The target was large ribosomal subunit protein uL22 from Deltaproteobacteria.

Target sequence: MEASATLRNIRISAKKMGPVLKLVRGRSLNQALAQLRFTPRKGAKILQKVMESARANAFEKQIDVDNLKVKTVFVNKGPTMFRIMTRQRGMAHRIQKRMSHVTVVLED

Starting nanobody, numbered sequentially along the chain: QVQLVESGGGLVQAGDSLRLSCAASGRNIDVLDMAWFRQAPGKEREFVAAIDLRKGITYYADSVRGRFTISKDNAKNTVNLRMNSLKSEDTAIYYCAALVRIYDYRLGRYIRKVYWGQGTQVTVSS

All structures and effects on binding were computed rather than measured.

The first mutant combined Asp33→Glu in the binder's CDR1 with Leu99→Glu, Arg112→Gln and Val114→Arg in CDR3, and was expected to be a much weaker binder than the starting nanobody, which remained the parent sequence. Asp33 had formed a salt bridge with target Arg37, while Arg112 had lain near that same positive charge. Asp33, Leu99 and Val114 had all rested against target Phe38. No reliable binding mode emerged, possibly because charged groups had displaced hydrophobic ones around this ring.

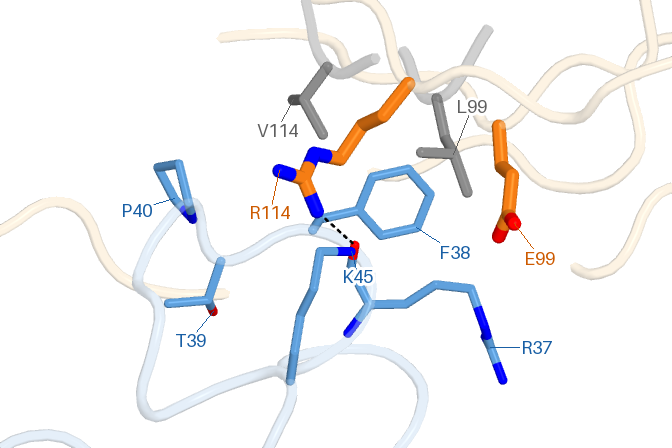
Val114→Arg and Leu99→Glu near target Arg37, Phe38 and Pro40, with old side chains in gray, new ones in orange and target residues in blue. Each close-up shows one of several predicted models, with close polar atoms joined by dashes; some don't hold up in repeat predictions, and the text doesn't count them.

Ala35→Asp, Tyr59→Pro, Ala98→Leu and Leu99→Tyr together were also expected to give a far weaker binder. In the parent sequence, Ala35 and Leu99 had contacted target Phe38, Ala98 had only grazed it, and Tyr59 in CDR2 had lain against target Asn30 and Ala34. The mutant could not be placed with confidence. A carboxylate beside Phe38 or the loss of the Tyr59 ring could each have contributed.

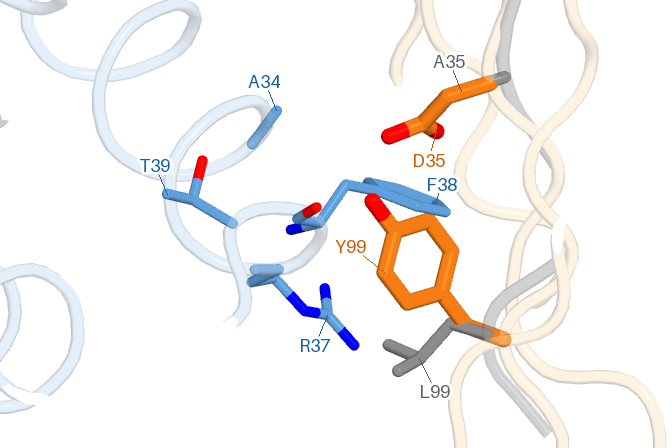
Leu99→Tyr and Ala35→Asp, superimposed on the parent pose, near target Ala34, Arg37 and Phe38.

With Asp33→Leu, Ala97→Ile, Leu99→Val and Arg112→Tyr, a much weaker binder was expected. Binder positions 33, 97 and 99 had all bordered target Phe38, and the mutant had no well-defined position on the target. Their new side chains were all hydrophobic, which suggested that shape mattered as well as polarity, although no individual replacement could be blamed.

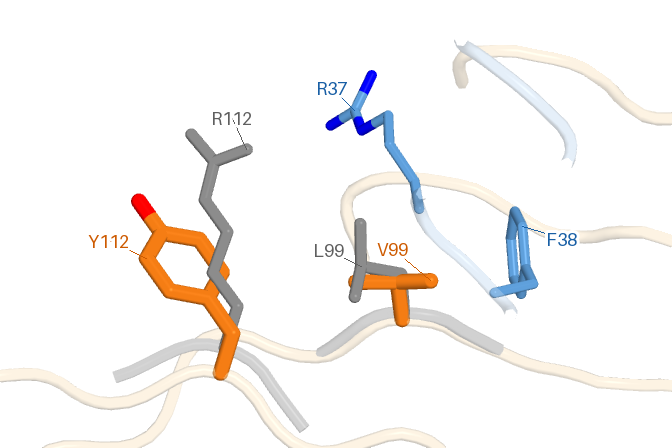
Arg112→Tyr and Leu99→Val, overlaid on the parent pose, beside target Arg37 and Phe38.

A mutant carrying Asp33→Phe, Ala35→Leu, Ala97→Pro and Leu99→Ser was expected to be a far weaker binder. Each replaced residue had touched target Phe38, and the new complex was too uncertain to interpret. Bulk at positions 33 and 35 may have crowded the ring, proline may have distorted the backbone, and serine offered little nonpolar surface.

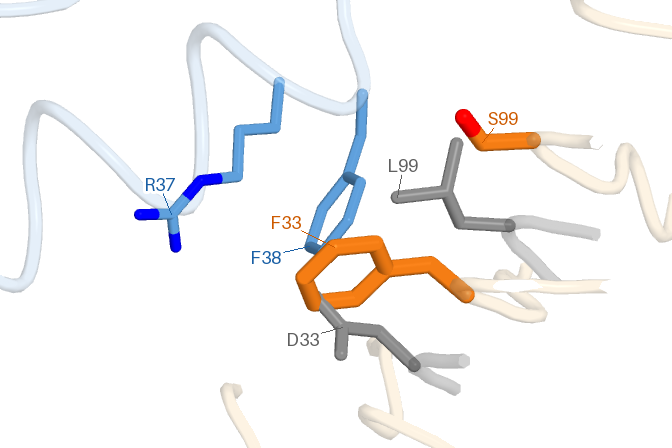
Asp33→Phe and Leu99→Ser next to target Arg37 and Phe38.

Asp33→Met alone was expected to produce a stronger binder. This CDR1 position gave up its salt bridge to target Arg37 but stayed in contact with target Phe38. A flexible, nonpolar methionine probably suited the aromatic ring well enough to outweigh the lost charge pair. Met33 was carried into the parent sequence.

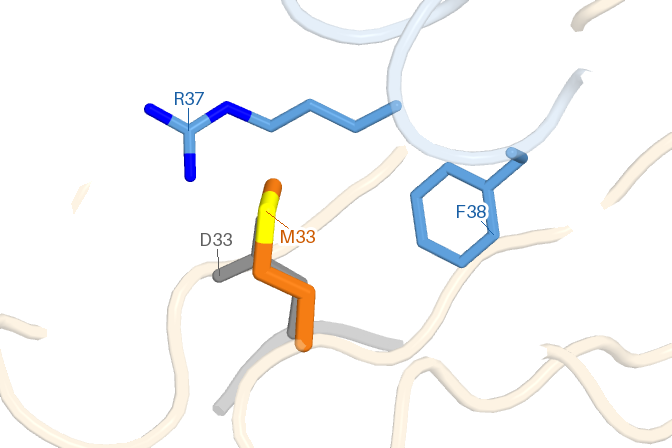
Asp33→Met with target Arg37 and Phe38.

On this background, Val114→Ile in CDR3 left the expected binding strength about the same. Isoleucine met target Phe38 as valine had. Elsewhere, binder Phe47 gained contact with target Ala34, and binder Asp62 gained a backbone hydrogen bond to target Gln31. These additions brought no clear benefit, and the parent sequence kept Val114.

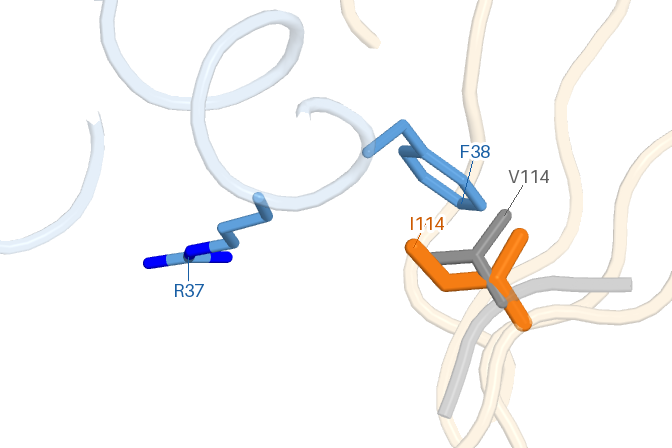
Val114→Ile alongside target Arg37 and Phe38.

The Tyr59→Arg mutant was expected to be a much weaker binder. The CDR2 tyrosine had covered Asn30 and Ala34 on the target helix, and with arginine no dependable pose was found. A broad ring presumably fitted this uncharged patch better than a flexible, positively charged chain.

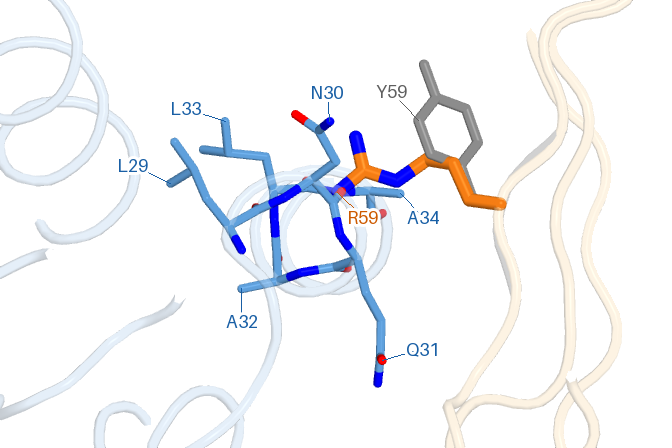
Tyr59→Arg, superimposed on the parent pose, near target Asn30, Gln31 and Ala34.

Combining Ala35→Gly, Ala50→Val, Tyr59→Arg and Ala98→Val was likewise expected to yield a far weaker binder. Binder Ala35 had lain against target Phe38, Ala98 had brushed it, and Ala50 had made no consistent contact. The mutant's placement was unresolved. Because Tyr59→Arg had been so damaging alone, little could be inferred about the other replacements.

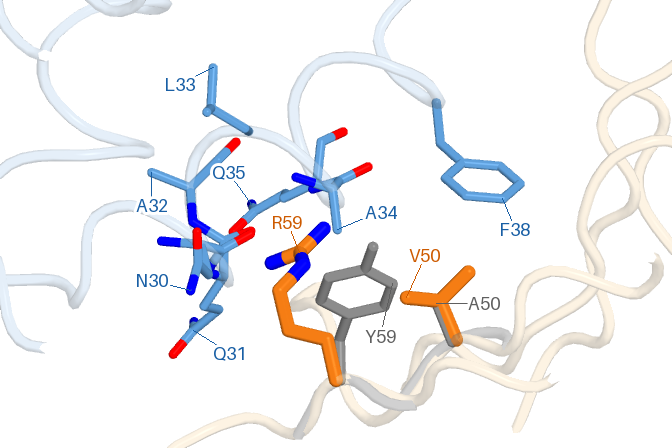
Tyr59→Arg and Ala50→Val, overlaid on the parent pose, with target Asn30, Ala34 and Phe38.

For Ala97→Glu, at the base of CDR3, the expectation was a much weaker binder. The alanine methyl group had sat against target Phe38, whereas the mutant adopted no convincing binding mode. Glutamate probably brought both excess volume and a poorly solvated charge into a tight, nonpolar space.

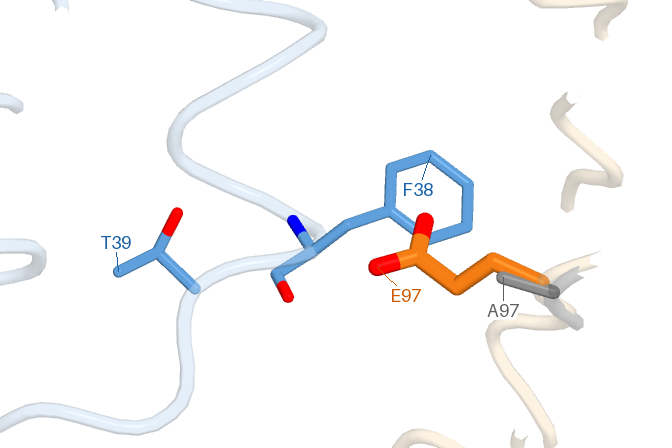
Ala97→Glu, placed on the parent pose, beside target Phe38 and Thr39.

Reversing a CDR3 charge with Arg112→Glu was expected to make the nanobody a stronger binder. Arg112 had held a positive charge close to target Arg37, and the glutamate formed a salt bridge with that residue instead. Exchanging repulsion for attraction was the likely source of the gain. Glu112 joined Met33 in the parent sequence.

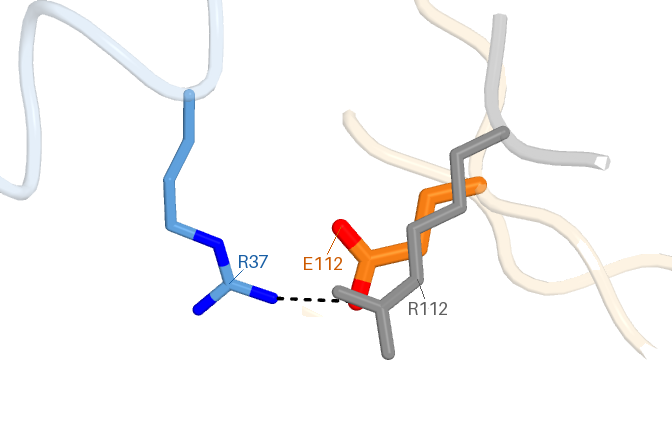
Arg112→Glu and target Arg37.

Leu99→Val, also in CDR3, was expected to result in a weaker binder. Both side chains touched target Arg37 and Phe38, so the contact partners did not account for the difference. The shorter valine may have filled the space less completely. Leu99 was retained.

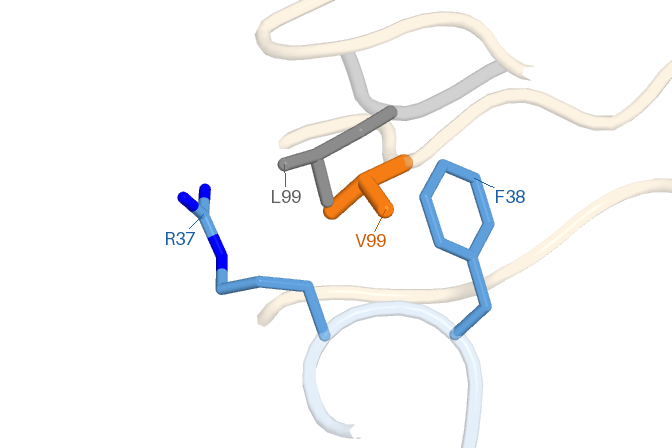
Leu99→Val beside target Arg37 and Phe38.

The mutant with Asp52→Glu, Leu99→Ile, Tyr105→Arg and Val114→Ile was expected to be a stronger binder. Positions 52 in CDR2 and 105 in CDR3 had no persistent contact with the target before or after. Ile99 remained against target Arg37 and Phe38, while Ile114 reached target Pro40 as well as Phe38. The backbone hydrogen bond between binder Asp62 and target Gln31 also appeared. Closer hydrophobic packing was a plausible explanation, but Val114→Ile alone had been neutral on an earlier background, and the gain could not be assigned to any one replacement. All four entered the parent sequence.

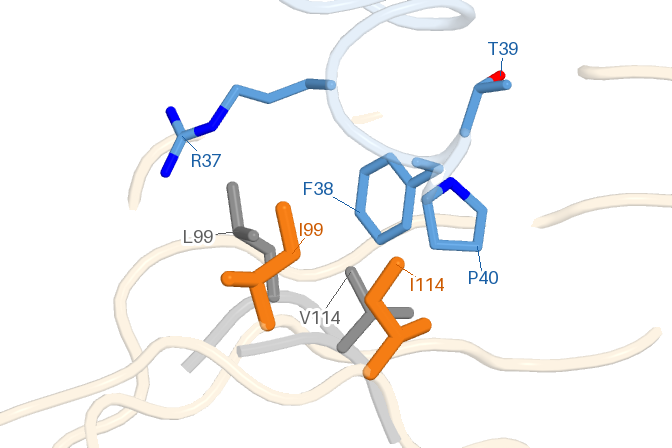
Val114→Ile and Leu99→Ile near target Arg37, Phe38 and Pro40.

Relative to this parent sequence, Tyr59→His was expected to give a weaker binder. Histidine still lay against target Asn30 and Ala34, but binder Asp62 lost its backbone hydrogen bond to target Gln31. The smaller, more polar ring may have reproduced tyrosine's packing only in part, consistent with a milder penalty than arginine had incurred.

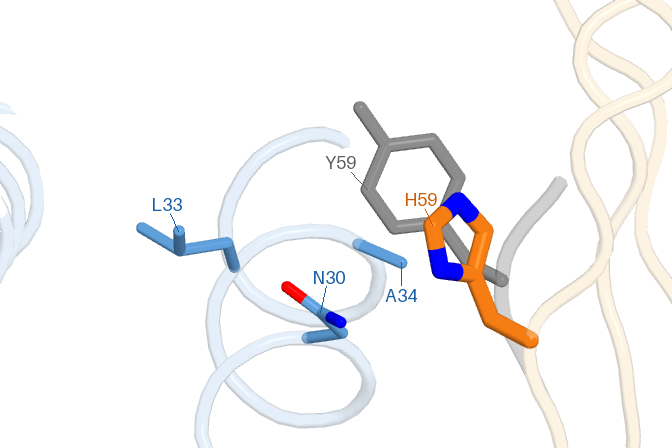
Tyr59→His with target Asn30, Leu33 and Ala34.

When Ala50→Tyr, Tyr59→Ile, Ile99→Tyr and Glu112→Tyr were introduced together, a far weaker binder was expected. The set removed both the Tyr59 ring and the salt bridge to target Arg37. It also placed large rings at position 99, beside target Phe38, and at position 50, where alanine had only skimmed target Ala34 and Phe38. No trustworthy pose was obtained, so lost interactions could not be distinguished from crowding.

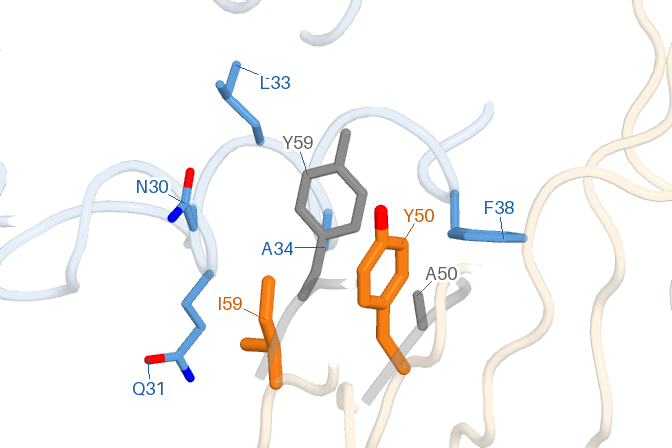
Tyr59→Ile and Ala50→Tyr near target Asn30, Ala34 and Phe38.

Ile114→Thr by itself was expected to make a much weaker binder. Isoleucine had rested on target Phe38 and Pro40, whereas threonine made only glancing contact with target Arg37 and Phe38. Since the similarly sized valine had been tolerated earlier, the polar hydroxyl group was a likelier cause than reduced size alone.

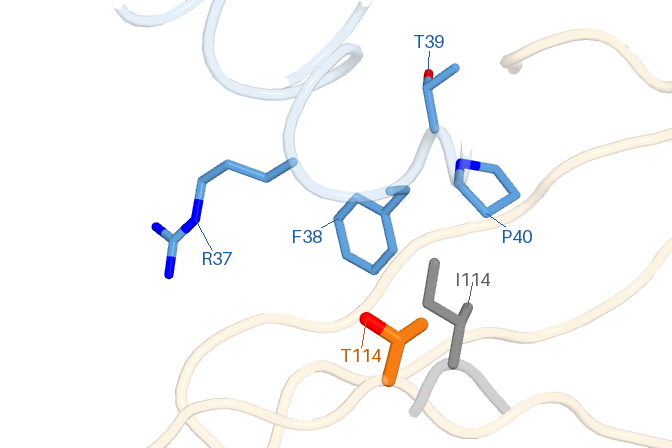
Ile114→Thr next to target Arg37, Phe38 and Pro40.

The Ala98→Val mutant was expected to be about as strong a binder as the parent sequence. Either residue made only marginal contact with target Phe38, suggesting that this CDR3 side chain contributed little to the interface, unlike its neighbors at 97 and 99. The replacement was not kept.

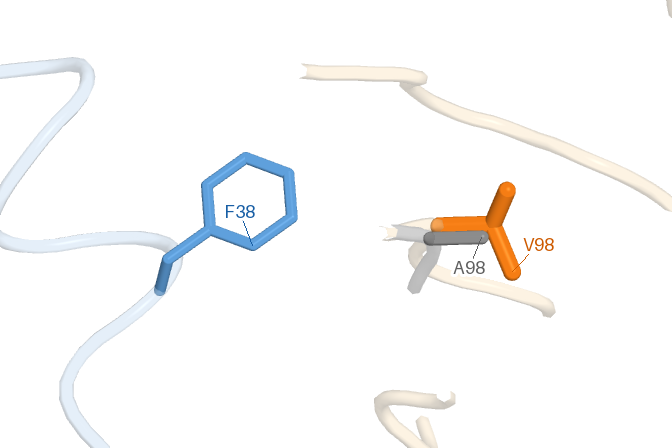
Ala98→Val and target Phe38.

The best design overall carried Asp33→Met, Asp52→Glu, Leu99→Ile, Tyr105→Arg, Arg112→Glu and Val114→Ile. It was expected to be a much stronger binder than the starting nanobody, and its interface was modelled with moderate confidence.

Final sequence: QVQLVESGGGLVQAGDSLRLSCAASGRNIDVLMMAWFRQAPGKEREFVAAIELRKGITYYADSVRGRFTISKDNAKNTVNLRMNSLKSEDTAIYYCAAIVRIYDRRLGRYIEKIYWGQGTQVTVSS

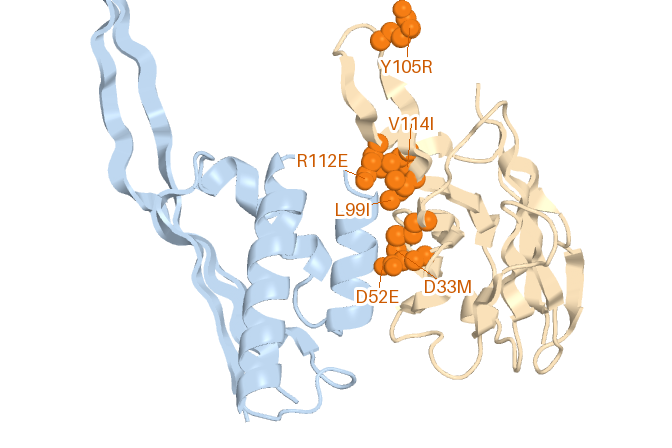
The whole final complex, with the target in pale blue, the binder in pale orange and side chains that differ from the start as orange spheres.

Taken together, the predictions favored a close-fitting nonpolar pocket around target Phe38, lined by binder Met33, Ala35, Phe37, Ala97, Ile99 and Ile114. Methionine was preferred to aspartate at 33, and alanine to glutamate at 97. Position 99 suited leucine or isoleucine, the latter tested only in combination, and position 114 suited valine or isoleucine. At the pocket's edge, the predictions favored glutamate at 112, opposite target Arg37. Along the target helix, they favored Tyr59 against target Asn30 and Ala34. Binder Phe47 also lay on this helix, and Thr58, Tyr60 and Asp62 hydrogen-bonded to the target stretch from Ser28 to Gln31, although none of these binder residues was varied.

The predictions disfavored charged or polar side chains within the pocket, a positive charge near target Arg37, shortening of residue 99 to valine, and loss of the tyrosine at 59. Replacing Ala35, or placing large rings at binder positions 33, 50 or 99, also appeared unfavorable, but that evidence came only from mutants with several replacements.